Side-chain swaps in a minibinder against a Pseudoduganella DUF6484 protein

The binder covers a patch of strands and adjoining loops on the DUF6484 domain-containing protein from Pseudoduganella. This surface combines aliphatic side chains with accessible backbone groups and includes two arginines. The target sequence may represent a single domain of the protein, and the binder is a helical minibinder of 79 residues. All structures and binding effects described here are model predictions, and experiments might show otherwise.

Target sequence: MEQLVIDGRRGQDAPAPPQAREAGAAVVRFVGFSLEDDPVVCGVPGLPGQIVAARSAVPLRREQIGMEVVVVFEGGAPARPIILGVLRRDAGETGVTADADAWPPLQVQVQVDDDRLLISAEREIVLRCGDASLTLTRAGKVLIRGSYILSRSSGYNKIKGAAVDIN

Starting binder sequence: GNEEYLEAGYTEEEIEQARRDIAHMLESIYYFFEDEGIVLSDEDLQKLFDIGMEMFRTGKLPKNYPDAANAMIAAFKAQ

Predicted complex (target, then binder):
């Protein structure tokens, strides 16, 4: 009289999902533009063997077709990728073949790998919110500005330089 | 020739537009197969073009770009 379906004992040994990854970026292939000029990608996890329409947070050029791009998924949906950037093979191989009609390349590159987010630009990076900012310059300056600055560490909080001016 | 498409009820403009659209899709399909480790030959590309045009003629080519490209890919793989 037991309505015993196949119990979970035999089905329990599925390997633990090897990639219980946090909602992160995926690397997919940029394969062109639709007839409406929307980018299309392939290699999307969860939609193998399909070309998928994407949106892009960065400009894309025809010369970049065939390159890998970093995407996130809107609402976690595999069918809704958003392109955040184009991966480069080598830092020294820039696309300096652009003619006068090409949109200027972004001076900011974003790279994501296993352990690091790298943000770089030719002359200056500025992170700003209202009156607060962090500026990095090509000349090697690091400028921190704000109406209130707190530097706190549970270990050492070291300040080193050839000279230090305080007040 | 356009004869078979005209007999299916398409105008000359629609036929020529279909050729351009299908040729445009071949670029995305080329890179799709390259990502799978397959480099399509000129003969393969011609077969894909013919597949797309036959789907157009019979009214079976999906209207949106990804679906149309995916249908052509699926048909190419099935042969």
């Amino acid at each position: 009289m037991e309505q015993l379906v196949i119990d979970g004992r035999r089905g329990q040994d599925a390997p633990a999902p090897p990639q219980a990854r946090e909602a992160g970026a995926a690397v997919v292939r940029f394969v062109g533009f639709s007839l409406e000029d929307d980018p299309v990608v392939c290699g999307v996890p969860g939609l193998p063997g399909q070309i998928v329409a994407a949106r892009s947070a960065v400009p894309l050029r025809r010369e970049q077709i065939g390159m890998e791009v970093v995407v996130v998924f809107e609402g976690g949906a595999p069918a809704r990728p958003i392109i955040l950037g184009v991966l480069r093979r080598d830092a020294g191989e820039t696309g300096v073949t652009a003619d006068a009609d090409a949109w200027p390349p972004l001076q900011v590159q974003v790279q994501v790998d296993d352990d690091r987010l790298l943000i770089s630009a030719e002359r200056e990076i500025v992170l700003r919110c209202g009156d607060a900012s962090l500026t990095l310059t090509r000349a090697g300056k690091v400028l921190i500005r704000g109406s209130y600055i707190l530097s706190r560490s549970s270990g050492y909080n070291k300040i080193k330089g050839a000279a230090v001016d305080i007040n | 020739g356009n004869e078979e498409y005209l007999e299916a009820g398409y105008t000359e403009e629609e036929i020529e537009q279909a050729r351009r659209d299908i040729a445009h899709m071949l670029e995305s399909i080329y890179y799709f197969f390259e990502d799978e480790g397959i480099v399509l030959s000129d003969e393969d590309l011609q077969k894909l073009f013919d597949i797309g045009m036959e789907m157009f003629r019979t009214g079976k080519l999906p209207k949106n770009y990804p679906d149309a490209a995916n249908a052509m890919i699926a048909a190419f793989k099935a042969q």

The starting design meets the target through helices 2 and 4. On helix 2, Asp21 and His24 lie against target Leu35, while His24 and Ser28 hydrogen-bond to the backbone of target Phe33 and Val31, respectively. Binder Tyr31 and Phe32 cover largely nonpolar surface, and binder Glu27 and Asp35 form salt bridges with target Arg62 and Arg29. On helix 4, Tyr65 rests on target Ser34, Leu35 and Val40, while Pro66, Asn70 and Ile73 follow the target loop from Gln50 to Ala53.

Each candidate is made from, and compared with, the best design so far, called the reference. Swaps always refer to binder positions, and the starting design is the first reference.

(1) The swap p.Ala69Gly, in helix 4, is computed to be unfavorable, and the reference is unchanged. Ala69 only grazes target Ile51, and glycine keeps no lasting contact, although binder Pro66 gains packing against target Ile51 and Val52. Glycine is a poor helix former, so the cost may lie in a less stable helix as well as in the missing methyl group.

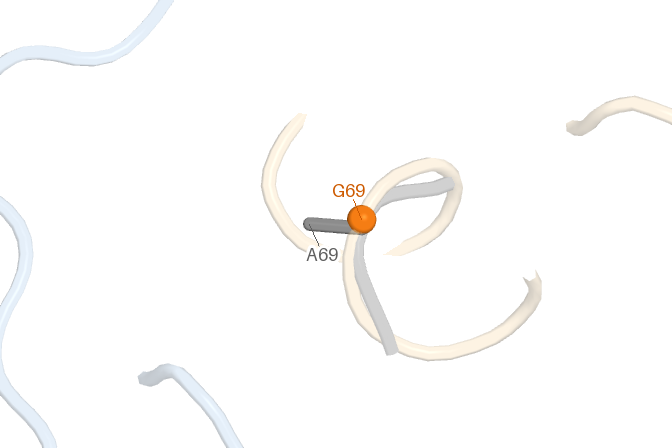
The p.Ala69Gly site, with the old side chain in gray and the new in orange; target residues, blue in close-ups, are too distant to be drawn here. In every panel, a dashed line is a polar contact in that particular model; only those that persist from model to model count as bonds in the text.

(2) The candidate p.Tyr31Val + p.Tyr65Asn is predicted to be neutral and is not carried forward. In helix 2, valine keeps the tyrosine's contacts with target Val31 and Ile65 but no longer reaches Gly66. In helix 4, asparagine stays against target Ser34 and Leu35 and gives up Val40. The smaller residues may preserve enough of the packing, though their separate effects are unknown.

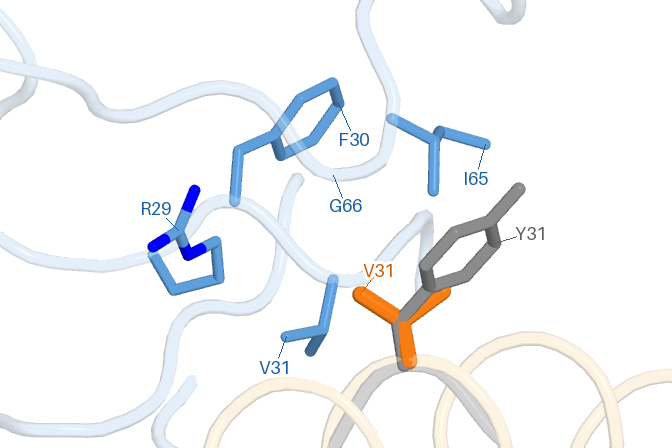
The binder swap p.Tyr31Val beside target Arg29, Phe30, Val31, Ile65 and Gly66.

(3) With p.Phe32Arg, in helix 2, the design is far less likely to bind, by the model, and the swap is dropped. Phe32 lies against target Cys42, Gly49 and Ile51. The variant cannot be placed reliably on the target, so no contacts can be assigned to the arginine. A plausible inference is that this mostly nonpolar site cannot compensate a charged group for the water it would lose.

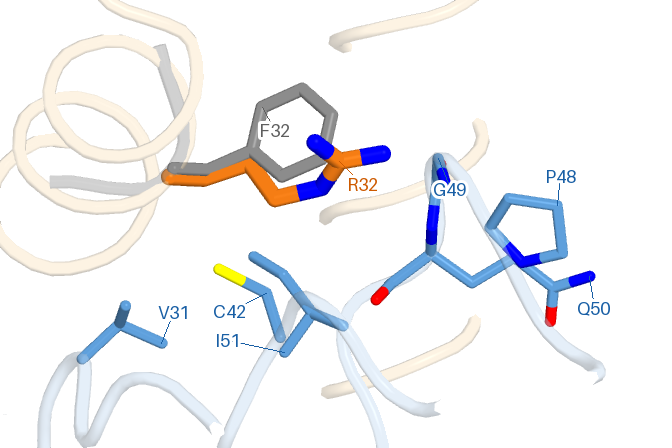
The swap p.Phe32Arg with target Val31, Cys42 and Pro48 through Ile51.

(4) The combination p.Asp35Asn + p.Pro66Val scores far above the reference and replaces it. In helix 2, Asn35 exchanges the salt bridge to target Arg29 for a hydrogen bond and still packs against Arg29 and Cys42. In helix 4, where proline touches only target Ala53, valine spans Ile51, Val52 and Ala53. Binder Phe32 also gains target Gln50, and binder Tyr65 gains target Phe33. Broader nonpolar coverage of the loop is a likely contributor, but this comparison cannot divide the credit between the swaps.

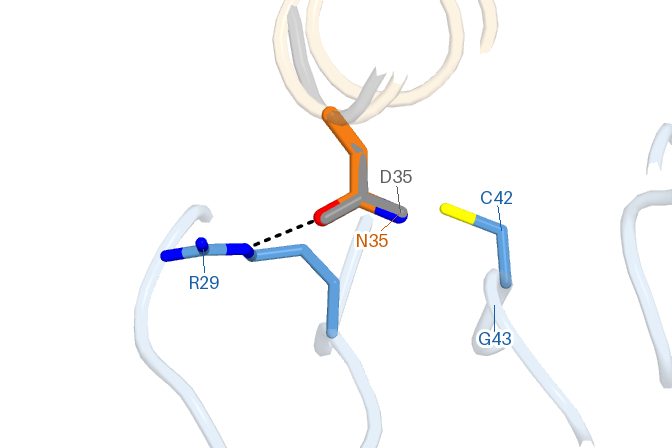
The swap p.Asp35Asn next to target Arg29, Cys42 and Gly43.

(5) Little change in affinity is expected from p.Phe32Thr + p.Gln46Tyr, and neither swap is kept. Threonine retains the phenylalanine's contacts with target Cys42, Gly49 and Ile51 but loses Gln50. Binder Glu36 newly settles against target Gly49, which may partly compensate. Position 46, in helix 3, has no persistent target contact with either residue.

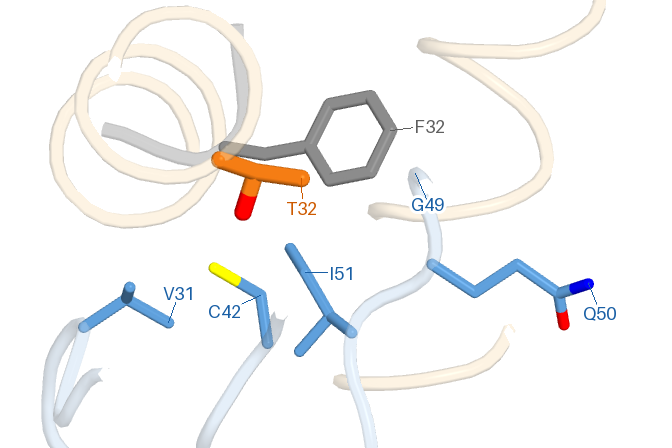
The swap p.Phe32Thr among target Val31, Cys42, Gly49, Gln50 and Ile51.

(6) The helix 2 pair p.Arg19His + p.Glu27Asp is expected to reduce affinity, so the reference stands. Glu27 forms a salt bridge with target Arg62 and lies against Ile65. Aspartate, with the same charge but one methylene fewer, loses both interactions and merely brushes target Val31. Position 19 engages the target in neither form, so lost reach at position 27 is the likelier cause, although it is not tested alone.

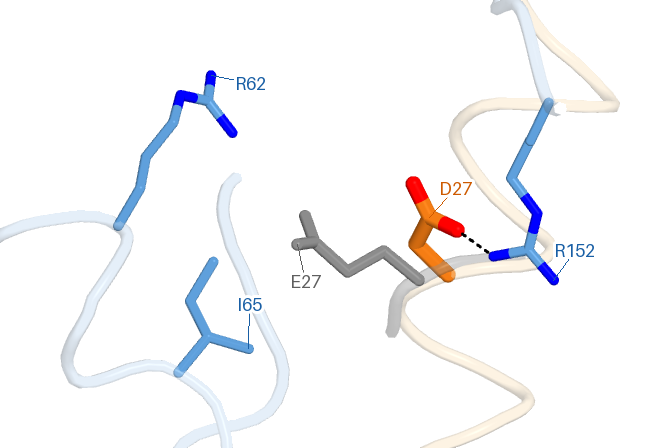
The swap p.Glu27Asp with target Arg62, Ile65 and Arg152.

(7) In helix 4, p.Ala69Phe is predicted to be strongly deleterious and is discarded. The ring packs against target Ile51, which alanine scarcely reaches, and binder Tyr65 also gains Ile51. However, binder Phe32 loses target Ile51, binder Tyr65 loses target Phe33, and binder Val66 loses target Val52. The bulky side chain appears to make its contact by displacing its neighbors.

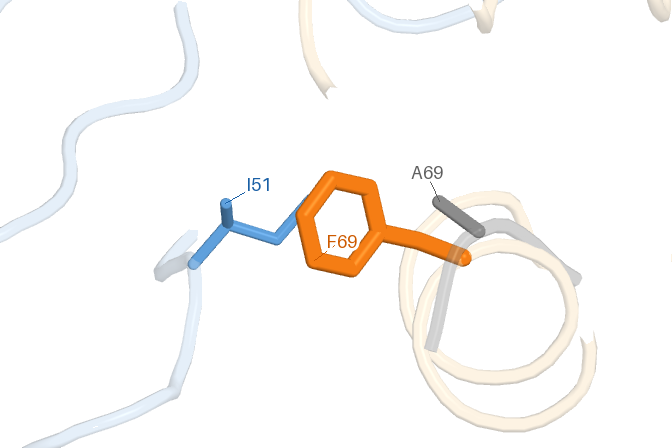
The swap p.Ala69Phe beside target Ile51.

(8) The candidate p.Leu45Ala + p.Tyr65Val scores far below the reference, which is retained. Position 45, in helix 3, has no stable target contact before or after. At position 65, valine keeps target Ser34 and Leu35 but loses Phe33 and Val40, and binder Val66 parts from target Val52. Reduced packing may contribute, yet size alone is a doubtful explanation, because asparagine is tolerated here in candidate 2. Valine's branched shape or lost packing within the binder at Leu45 could also matter.

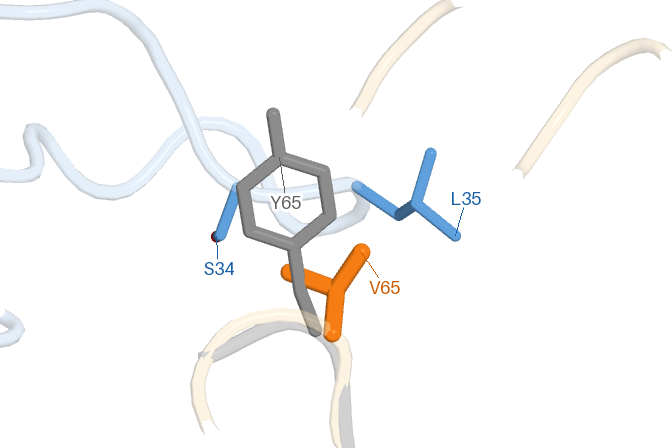
The swap p.Tyr65Val with target Ser34 and Leu35.

(9) The model finds p.Gln46Gly about as likely to bind as the reference, and Gln46 stays. Neither residue makes a sustained contact with the target, consistent with a helix 3 position that contributes little to the interface.

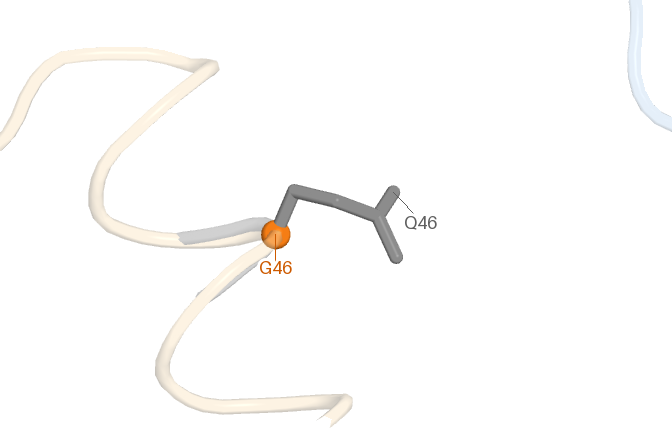
The p.Gln46Gly site, with no target residue near enough to be drawn.

(10) The swap p.Phe32Tyr is computed to be unfavorable and is not adopted. Tyrosine keeps the packing against target Cys42, Gly49 and Ile51, loses Gln50, and adds a hydrogen bond to the Gly49 backbone. Since candidate 5 loses Gln50 without a net penalty, a better explanation may be that the new bond does not repay the cost of fitting and desolvating a hydroxyl at the tip of the ring.

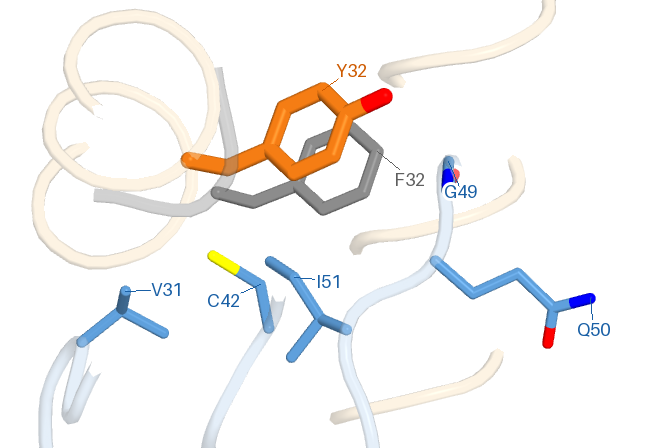
The swap p.Phe32Tyr with target Val31, Cys42 and Gly49 through Ile51.

(11) A reduction in affinity is expected from p.Met25Phe, in helix 2, and methionine is kept. Met25 has no regular target contact, whereas phenylalanine reaches target Leu35. The added contact does not explain the result.

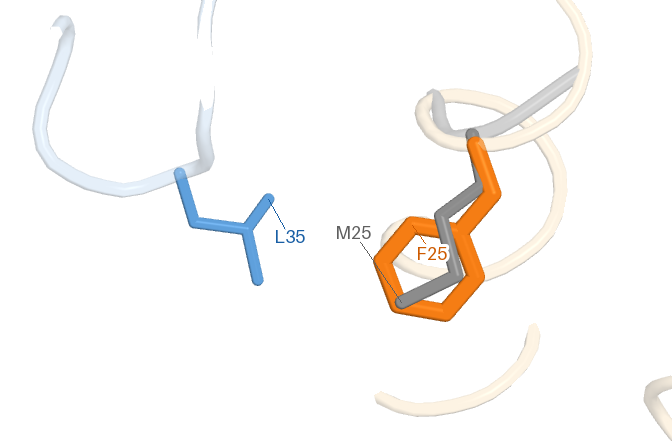
The swap p.Met25Phe next to target Leu35.

(12) The candidate p.Leu45Met scores about level with the reference and does not replace it. Neither side chain holds a contact with the target in this comparison, and their similar size and hydrophobicity probably let them play the same role in helix 3.

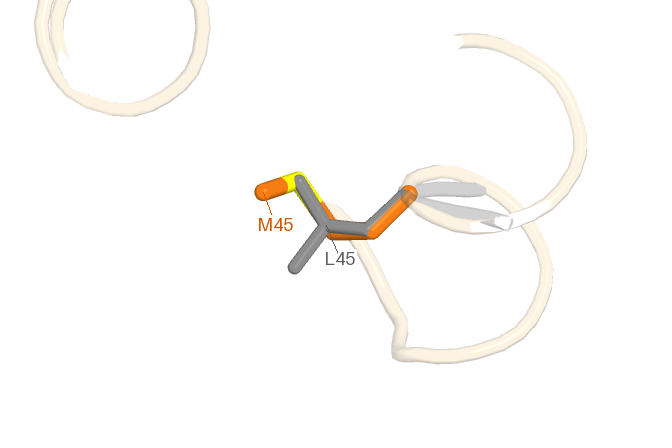
The p.Leu45Met site, with no target residue within drawing distance.

(13) In helix 2, p.Glu34Lys is predicted to be beneficial, and this candidate becomes the reference. Glu34 has no steady partner on the target, while lysine forms a salt bridge with target Asp99. More of that target loop joins the interface: binder Leu26 and Glu27 pack against Trp103, and binder Tyr30 hydrogen-bonds to the backbone of Asp101. Reversing the charge plausibly lets this acidic loop settle along the helix.

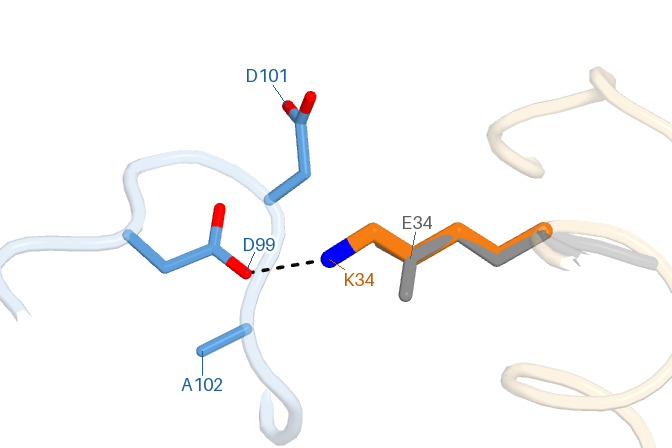
The swap p.Glu34Lys with target Asp99, Asp101 and Ala102.

(14) The pair p.Ser28Tyr + p.Asn70Gln is computed to be highly unfavorable and is set aside. In helix 2, tyrosine loses the serine's hydrogen bond to the target Val31 backbone, bonds instead to the backbone of Phe33 and Ser34, and spreads over Val31, Gly32, Phe33 and Val40. In helix 4, glutamine keeps the packing and backbone bond with target Ile51 but loses Gln50. Binder Tyr30 gains target Ala102, whereas binder Phe32 loses target Gln50 and binder Tyr65 loses target Phe33 and Val40. The new ring may compete with Tyr65 for the same surface, but neither swap is isolated.

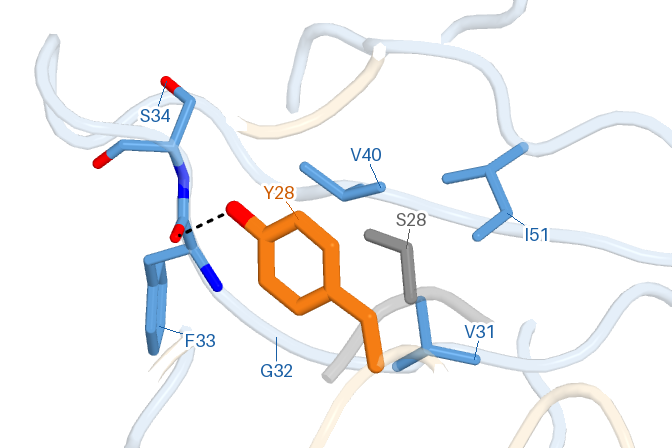
The swap p.Ser28Tyr with target Val31 through Ser34, Val40 and Ile51.

(15) With p.Ile29Tyr, in helix 2, the design is less likely to bind, by the model, and the reference holds. Tyrosine turns a marginal contact with target Ile51 into packing. Meanwhile binder Val66 loses Ile51, binder Tyr65 loses target Phe33, and binder Leu45 loses the contact with target Pro105 that it has in the current reference. As in candidate 7, extra bulk near Ile51 seems to disturb the existing fit.

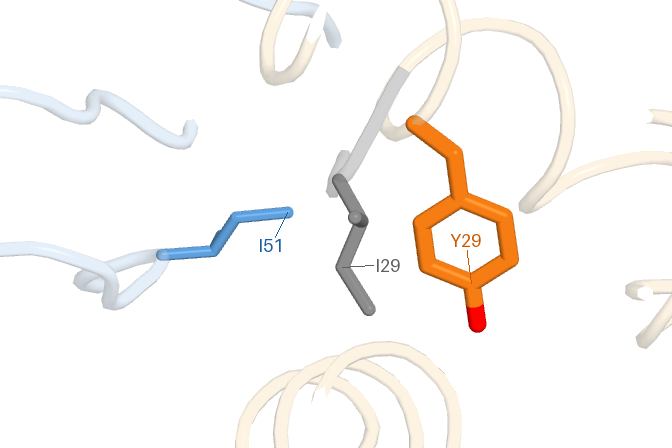
The swap p.Ile29Tyr beside target Ile51.

(16) The swap p.Phe32Met is predicted to be neutral, and phenylalanine remains. Methionine covers target Cys42, Gly49 and Ile51 but not Gln50, and binder Glu36 gains a hydrogen bond to the backbone of target Gly49. A flexible nonpolar chain can apparently stand in for the ring.

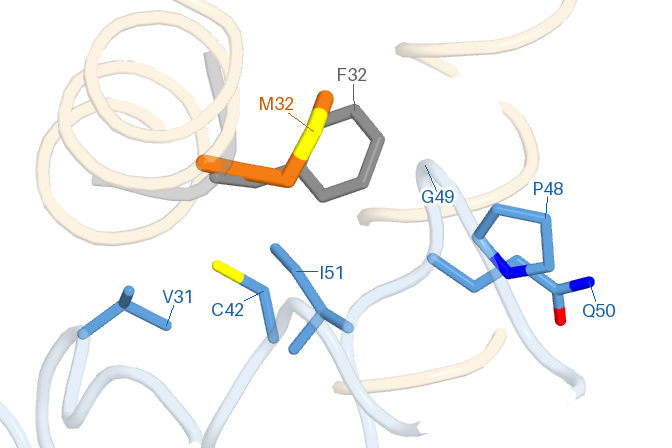
The swap p.Phe32Met among target Val31, Cys42, Pro48, Gly49, Gln50 and Ile51.

(17) The swap p.Val66Pro, which restores the starting residue, scores below the reference and is not kept. Proline holds only target Ala53, giving up Ile51 and Val52, and binder Tyr65 loses target Phe33. This reversal isolates one part of candidate 4 and supports a contribution from Val66, probably through wider packing on the loop. It does not establish how much Asn35 adds.

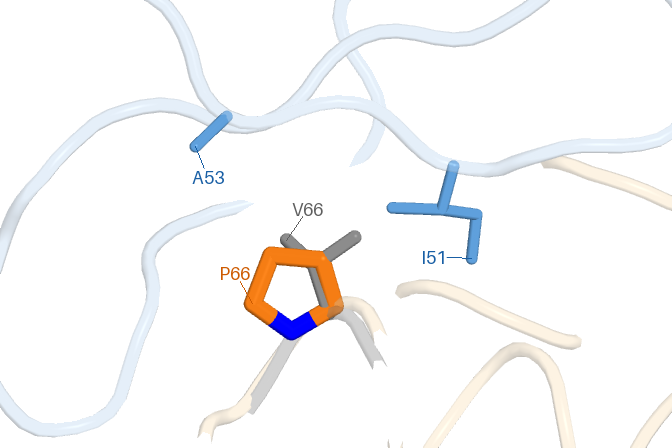
The swap p.Val66Pro with target Ile51 and Ala53.

(18) The candidate p.Glu27Lys + p.Tyr31Lys is expected to reduce affinity sharply, leaving the reference in place. Lys27 loses the salt bridge to target Arg62 and the packing against Ile65, and only skims target Val31 and Trp103. Lys31 keeps target Val31 and Ile65 but loses Gly66, along with the packing and backbone hydrogen bond to Trp103. Binder Tyr30 also releases target Asp101 and Trp103. Repulsion from Arg62 and a weaker hold on the Trp103 loop are both plausible causes, and they cannot be separated here.

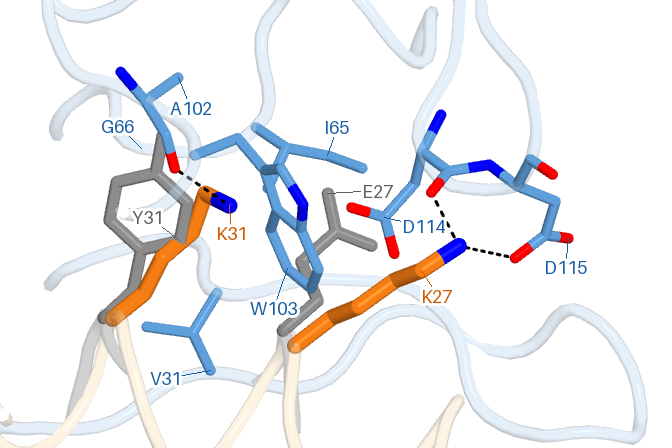
The swaps p.Glu27Lys + p.Tyr31Lys with target residues including Val31, Ile65, Gly66, Ala102 and Trp103.

The best design overall is candidate 13, which carries p.Glu34Lys + p.Asp35Asn + p.Pro66Val relative to the start. It scores far above the starting design, and its interface is predicted with confidence.

Final binder sequence: GNEEYLEAGYTEEEIEQARRDIAHMLESIYYFFKNEGIVLSDEDLQKLFDIGMEMFRTGKLPKNYVDAANAMIAAFKAQ

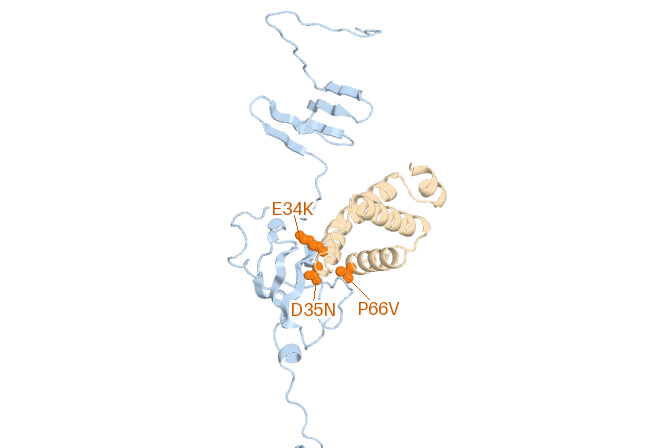
The final complex, with the target in pale blue, the binder in pale orange and the side chains that differ from the start as orange spheres.

The predictions favor a binder that covers the target's nonpolar surface with closely fitting, uncharged side chains. Binder position 66 prefers valine to proline against target Ile51 through Ala53. Binder position 32 accepts phenylalanine or methionine, and threonine in a paired swap, but disfavors tyrosine and especially arginine. Binder Tyr31 and Tyr65 provide broad packing, although a valine and asparagine pair is tolerated in the starting design. Binder His24, Ser28 and Asn70 supply hydrogen bonds to the target backbone, with their individual importance untested.

Around this center, the model favors polar groups of suitable charge and reach: Lys34 toward target Asp99, Glu27 toward target Arg62, and Asn35 beside target Arg29. With Lys34 present, binder Leu26, Tyr30, Tyr31, Val39 and Leu45 help hold the target loop from Asp101 to Pro105. The predictions argue against aromatic bulk at binder positions 25, 29 and 69 and against glycine at 69. On the evidence of paired swaps, they also discourage tyrosine at 28, aspartate or lysine at 27, lysine at 31 and valine at 65. On this surface, a larger side chain that gains a contact while its neighbors lose theirs is repeatedly computed to be unfavorable.